# An antibody Fv at the W26 surface of thioredoxin-2

The starting design was an antibody Fv modelled against thioredoxin-2 from Burkholderiales, where it sat across a patch of loops and the helices beside them.

Target sequence: MTDFSTQTNPAAPDDRSWVVCLCAEWCGACREYRPLFEQVARAHAQFRFAWVDIEDHAELADEFDVETFPTLLIAGTDGTRFLGPLLPHAETLARLLGALQPAQPSAPEVATLLDALGREPAGFSVA

Starting design: VH: QITLKESGPTLVKPTQTLTLTCSFSGFSLSTEGVIVGWIRQPPGKALEWLALIFDKGGKYHTTSLKTRLTISKDTSKNQVVLTMTNMDPVDTATYYCARGLYNYERGSLYFDIWGQGTTVTVSS VL: ELVLTQPPSVSAAPGQKVTISCSGSSSHIGRDDVSWYQQLPGTAPKLLIYDNNNRPSGIPDRFSGSKSGTSATLGITGLQTGDEADYYCGTWKDSLIRVVFGGGTELTVL

Co-folded model of the target and the binder:
């Protein structure tokens, strides 16, 4: 967890994998899911959690071609472990995080998104 | 007065790419909850939604055609452009652009103003 | 599967009343608002009803809409020969990012 009071000095890299929810504020299901996503985030400190509004960040999100909300991405420096739709329940995400598949090479759009998250985590982080 | 008008070719050969432009006036695609959508109608058949684009630029396409469709906007020209690749005779239809209104609180969307449509025939 | 089912055709005499149904194939339609569109021969669709039962400005009150459960109904009273058209229901499913139209109903005024 990054301490904002020390942002004037470089901190050690945070190597934890990202758990990213791709959603839109106009979507009611997204608004209802967000507090559940934050609940899971508080229970899983081994990951960094991000909420990406695909309307606010179309330049990052367009390449994902999101067809259903919510869509989850779980990825880190070792690759992508999940990208796809997920039922909007806290227990569904928790089960997924407890049984992650081996990482696969990340697509270019995933690498671009993770780079943006790493540069401006306060703009996307939850909890 | 709100208007939308479709323009583009009326005859396309199989395998070619169709590009249609929706030129509109009387509203801004930057207004919250305003969208522009494309709907087609084959002769004698029902309406089929193709794609839409939101005020902030979010783009959404019908699943069955998503690999063939691209939607984009040019806010400075009040235009929305639809591109559909690999045209086939079954894609012969009248193509409409329409303004949609999204109600944030209800989660509802409806198309309140439609263009007159442009008929595209796909034939060799 | 999200499918909206309408009767293929309906007919009634001038001055009479007709209703057109729109039924969902999924329990989710019960939460989704329904819109109705009129398409006169050779013209673009025109919005008649939005959010189940609201009329846009300029639509006469002889057009009405209602929704109960997974079914919606368009009512037209005082039928006129100018009402001969195709009528479509439509809905939006935000979590599936999908617009769905019914198959359309052809109204004949006899």

Numbering runs sequentially along each chain rather than by an antibody scheme, and binder residues are marked VH or VL. Nothing here was measured in a lab: the structures and the effect of every substitution were computed.

The target's W26 lay among VH F54 and Y60 from CDR-H2, VH Y102 and Y104 from CDR-H3, and VL W92 and D94 from CDR-L3. Nearby, VH K56, K59 and K66 formed salt bridges with target D56, D62 and E67, respectively. VL I97 rested along the target loop from V66 to F69, and VL S95 shared a backbone hydrogen bond with target F69.

Each mutant was built on the current lead, the best design up to that point, and compared with it.

## Around W26 and the V66–F69 loop

The first mutant was VH Y104D + VL D94N. VH Y104 had leaned on target W26 and hydrogen-bonded through its backbone to target R31, while VL D94 had touched target W26 and C27 and hydrogen-bonded to the backbone of G28. Predicted binding was far weaker, and the starting design remained the current lead. The mutant could not be placed reliably on the target. Adding a charge beside the tryptophan or removing one near G28 could each have hurt, but the pair did not separate these effects.

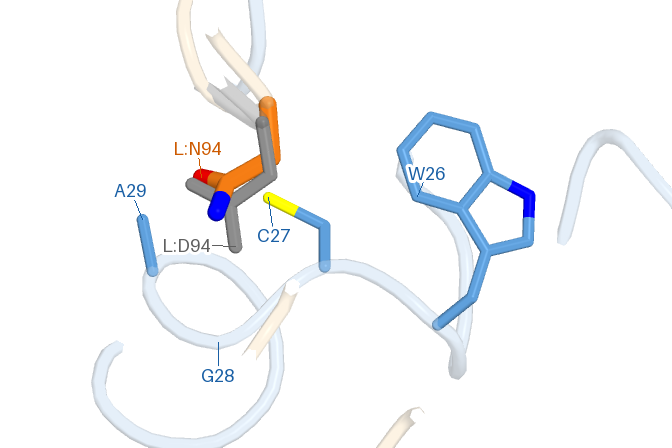
VL D94N beside target W26, C27, G28 and A29, with the old side chain in gray, the new one in orange and target residues in blue. Throughout, dashed lines are the polar contacts of just the one model drawn; the description keeps to bonds found in a majority of the models.

VL I97Y put an aromatic ring in place of the isoleucine lying against target V66, E67, T68 and F69. This made predicted binding much weaker and left no trustworthy pose. Tyrosine may have been too bulky for the space along that loop.

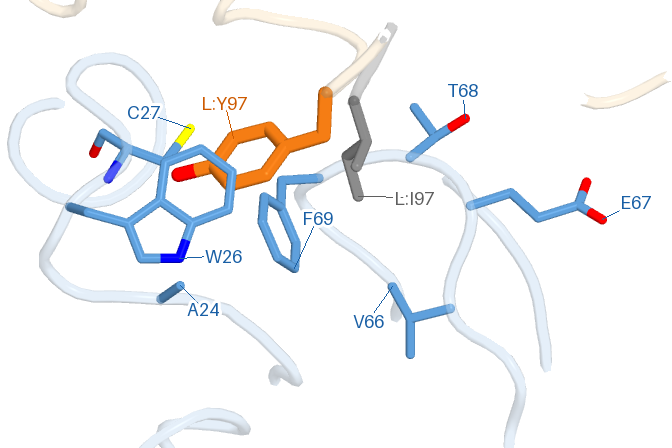
VL I97Y laid onto the earlier design's pose, near target W26 and V66 to F69.

VH Y60W enlarged a CDR-H2 residue that had contacted target W26 and I54 and hydrogen-bonded to E55. The result was far weaker predicted binding, again without a dependable structure. Tryptophan lacks the tyrosine hydroxyl and needs more room, so a lost hydrogen bond and crowding were both plausible causes.

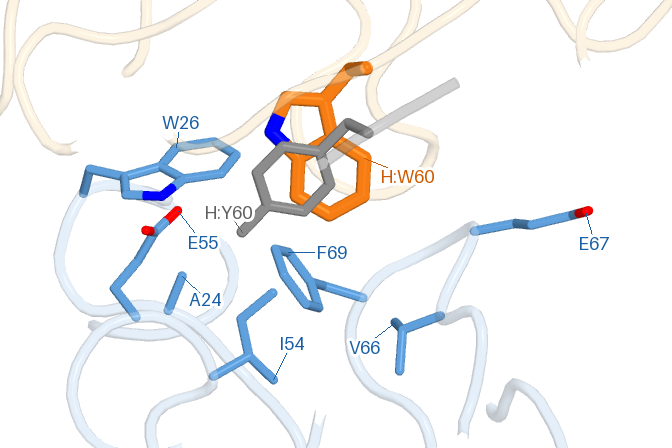
VH Y60W among target residues including W26, I54 and E55.

In CDR-H3, VH Y104V exchanged the tyrosine that met target W26 and R31 for a small, branched side chain. Predicted binding was stronger, and this mutant became the current lead. The valine only grazed those residues, and elsewhere VH D55 now sat close to the like-charged target E55. These contacts did not explain the gain. A compact nonpolar residue may simply have suited the loop, which would be compatible with the poor showing of the aspartate-containing pair.

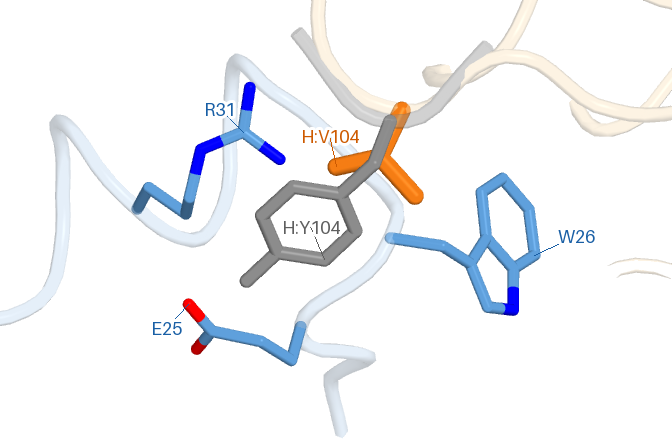
VH Y104V with target E25, W26 and R31.

On that background, VL I97Q replaced the isoleucine along target V66 to F69 with a polar amide. Predicted binding was essentially unchanged, and the current lead kept its isoleucine. The Fv was modelled in a different pose, however, with the glutamine against target L86 and L87 and hydrogen-bonded to the L87 backbone. The tie therefore said little about whether glutamine suited the original site.

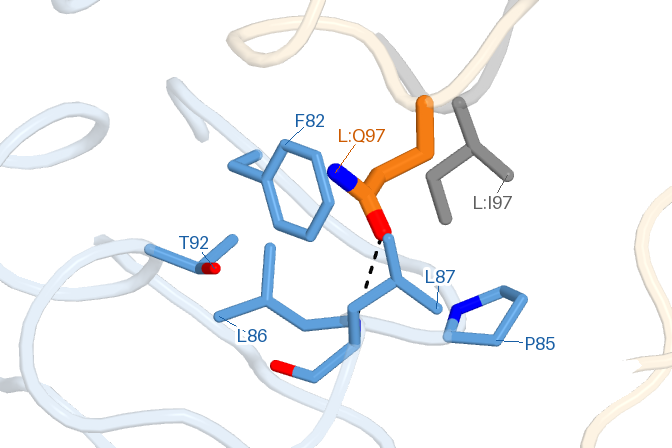
VL I97Q with the old binder laid onto the new pose, near target F82, P85, L86, L87 and T92.

VL I97Y was then tried with VH V104 in place, again changing the residue that lined target V66 to F69. Predicted binding came out far weaker, and no reliable pose emerged. The change in CDR-H3 had apparently done nothing to accommodate a ring here.

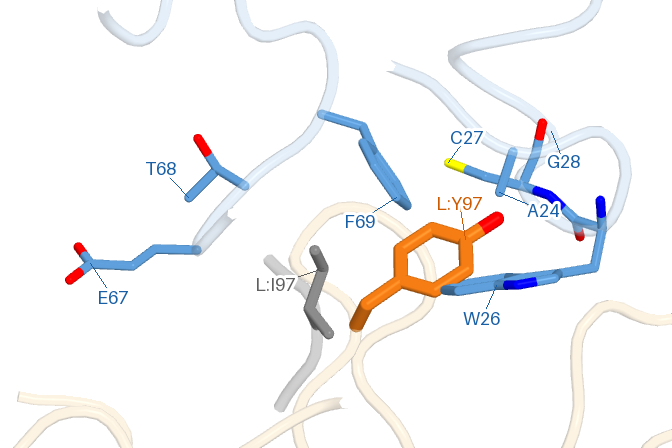
VL I97Y laid onto the earlier design's pose, near target W26, C27 and E67 to F69.

## Where CDR-H2 and CDR-L3 meet W26

VH D55W replaced the CDR-H2 aspartate that lay near the negative charge of target E55. It gave stronger predicted binding and joined VH Y104V in the current lead. The new tryptophan settled against target W26, and VH Y60 gained a hydrogen bond to that same residue. The substitution probably both relieved charge repulsion and added aromatic contact, though the share of each was unclear.

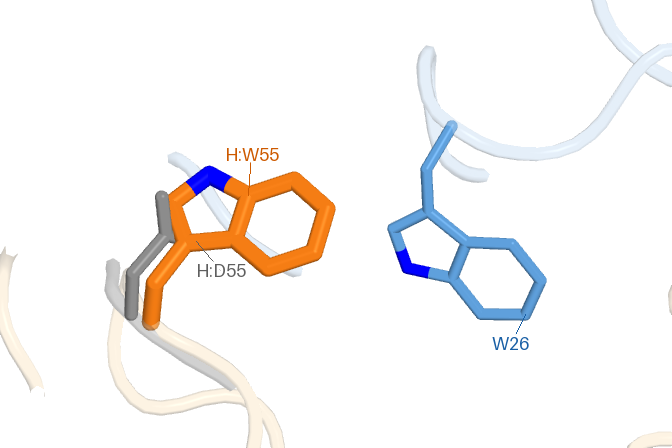
VH D55W next to target W26.

In CDR-L3, VL W92Q swapped a tryptophan that touched target W26 for glutamine. Binding was predicted to be far weaker, and the complex was too uncertain to read contacts from. A flexible amide presumably could not replace the broad, flat surface that the ring had offered.

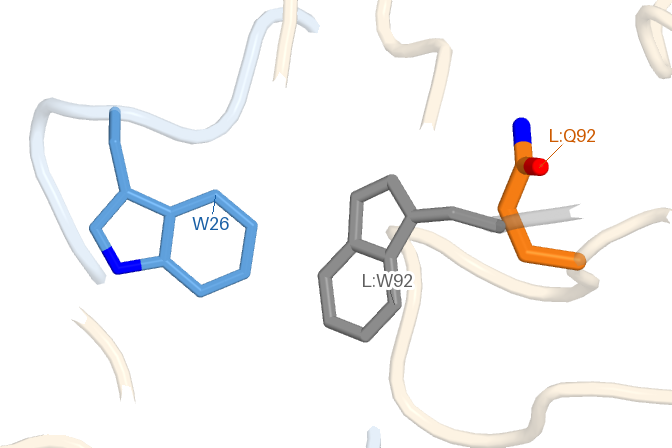
VL W92Q next to target W26.

VH F54Y added a hydroxyl to the CDR-H2 ring resting on target W26 and E55. Predicted binding became much weaker. The tyrosine touched the same residues, so the contacts alone offered no explanation. One possibility was that the hydroxyl had to shed water without finding a hydrogen-bond partner.

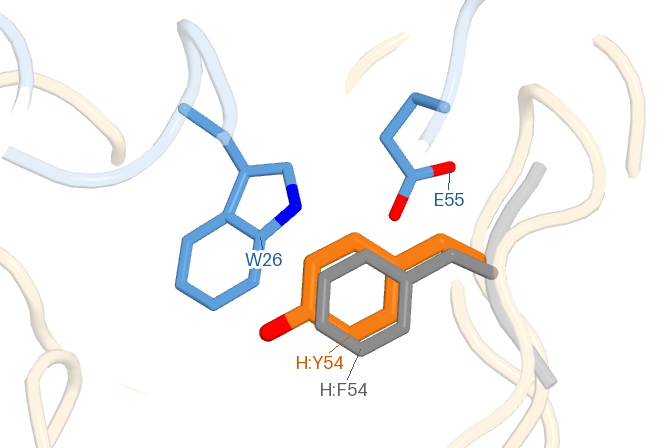
VH F54Y with target W26 and E55.

VL D94M put a nonpolar chain where aspartate had contacted target W26 and C27 and hydrogen-bonded to the G28 backbone. This mutant had far weaker predicted binding, so the current lead stood. Methionine lay against target W26, C27 and G28, but the hydrogen bond was gone. G28 sits at the start of a helix, where exposed backbone NH groups often welcome a negative side chain. Losing that pairing was a likely cause, and it would also fit the earlier mutant containing the uncharged VL N94.

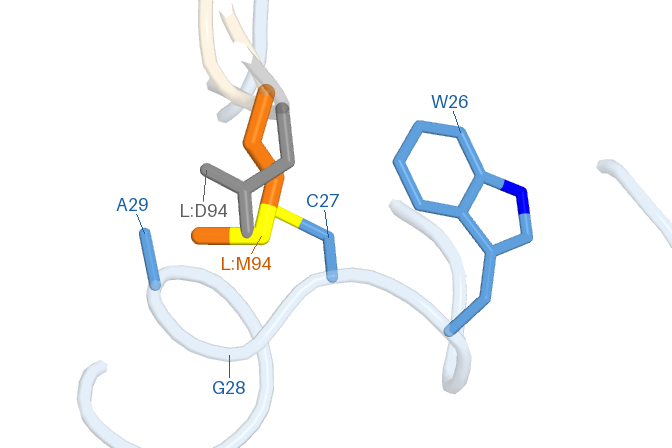
VL D94M with target W26, C27, G28 and A29.

## The CDR3 loops

VL L96G+I97F changed neighbouring residues. The leucine had only brushed target E67 and T68, while the isoleucine, in this lead, reached target W26 as well as V66 to F69. Together they left predicted binding far weaker.

The phenylalanine kept the isoleucine's partners, and the glycine made a backbone-to-backbone hydrogen bond with target E67. VH K66 gained a salt bridge to target D65 but lost its close packing with E67, and both VH Y60 and VL W92 lost theirs with target W26. A larger ring, a looser backbone or both may have disturbed the fit around that tryptophan, at a cost the new polar contacts could not cover.

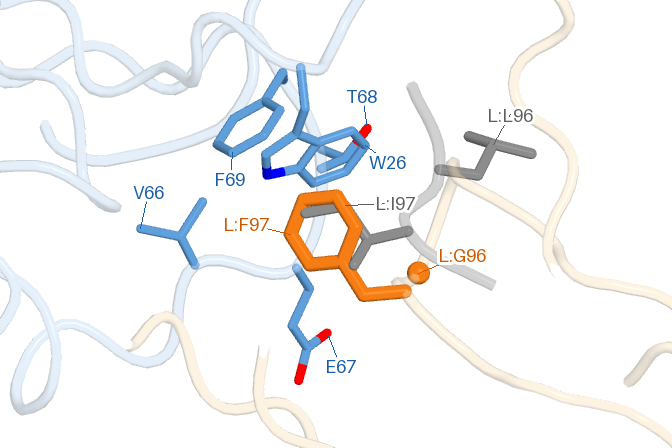
VL L96G+I97F with target W26 and V66 to F69.

VH G100A+Y102K altered CDR-H3, where the glycine had made no consistent contact with the target and the tyrosine had lain against target W26 and hydrogen-bonded to its backbone. Predicted binding grew stronger, and both substitutions entered the current lead. The alanine still had no steady contact, while the lysine touched target W26 without the hydrogen bond, so the contacts did not account for the improvement. Alanine may have steadied the loop, or lysine may have suited this acidic surface, but neither was tested alone.

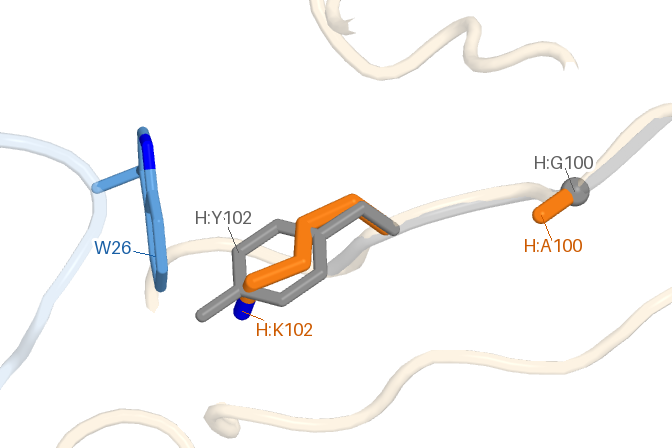
VH G100A+Y102K with target W26.

VL I97L moved a branch point in the side chain lying along target V66 to F69, leaving its size the same. Predicted binding was weaker, and the substitution was not kept. Leucine touched the same loop and also target W26, while VH Y60 lost its hydrogen bond to that tryptophan. Shape appeared to matter here as well as hydrophobicity, perhaps because it affected how the neighbours sat.

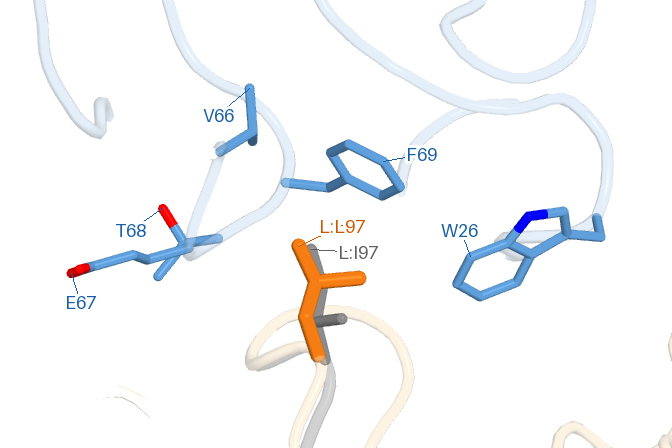
VL I97L with target W26 and V66 to F69.

VL I97Q was revisited on the current lead, where isoleucine still spanned target V66 to F69. This time the prediction was for weaker binding. Glutamine stayed at the original site and touched target E67 and F69, but no longer V66 or T68. An unbranched polar chain probably covered this loop less well, a shortcoming that the different pose could have hidden in the earlier tie.

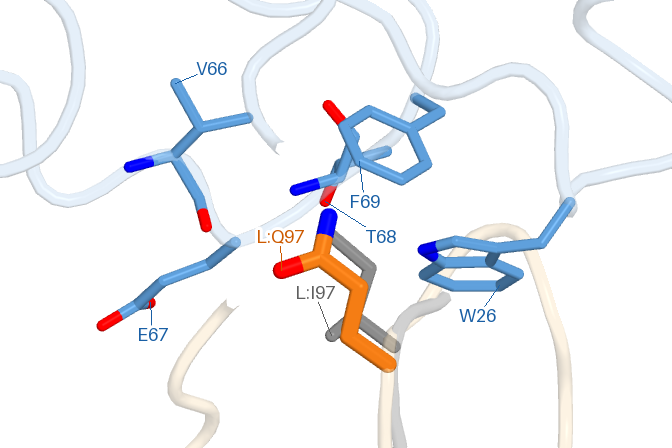
VL I97Q with target W26 and V66 to F69.

## The whole interface

The best design in the series carried VH D55W+G100A+Y102K+Y104V and an unchanged VL. Its predicted binding was far stronger than that of the starting design, and its interface was modelled with confidence. In that model, VH W55, K102 and V104 all met target W26, and VH H61 hydrogen-bonded to target D65.

Final design: VH: QITLKESGPTLVKPTQTLTLTCSFSGFSLSTEGVIVGWIRQPPGKALEWLALIFWKGGKYHTTSLKTRLTISKDTSKNQVVLTMTNMDPVDTATYYCARALKNVERGSLYFDIWGQGTTVTVSS VL: ELVLTQPPSVSAAPGQKVTISCSGSSSHIGRDDVSWYQQLPGTAPKLLIYDNNNRPSGIPDRFSGSKSGTSATLGITGLQTGDEADYYCGTWKDSLIRVVFGGGTELTVL

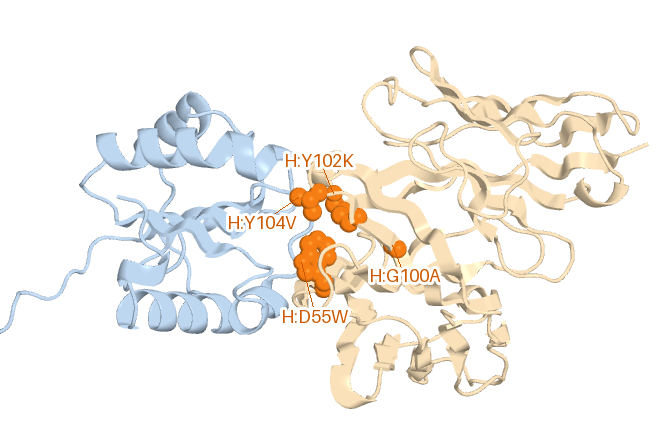
The whole final complex, with the target in pale blue, the binder in pale orange and side chains that differ from the start as orange spheres.

The predictions favored a binder that surrounds target W26 with particular aromatics: phenylalanine at VH 54, tryptophan at VH 55 and VL 92, and a hydrogen-bonding tyrosine at VH 60. They also favored aspartate at VL 94, facing the target's G28 backbone, and isoleucine at VL 97, along its V66–F69 loop. CDR-H3 did not need its contacting tyrosines, and did better with valine at VH 104 and with the pairing of VH A100 and K102. Lysines at VH 56, 59 and 66 matched the target's acidic residues, although those positions were never varied.

The predictions argued against an acid beside target E55, a larger ring at VH 54 or 60, and the loss of either the VL 92 ring or the VL 94 carboxylate. At VL 97, every mutant carrying an aromatic fared far worse and even leucine fell short, so the side chain to keep there was the compact, β-branched isoleucine.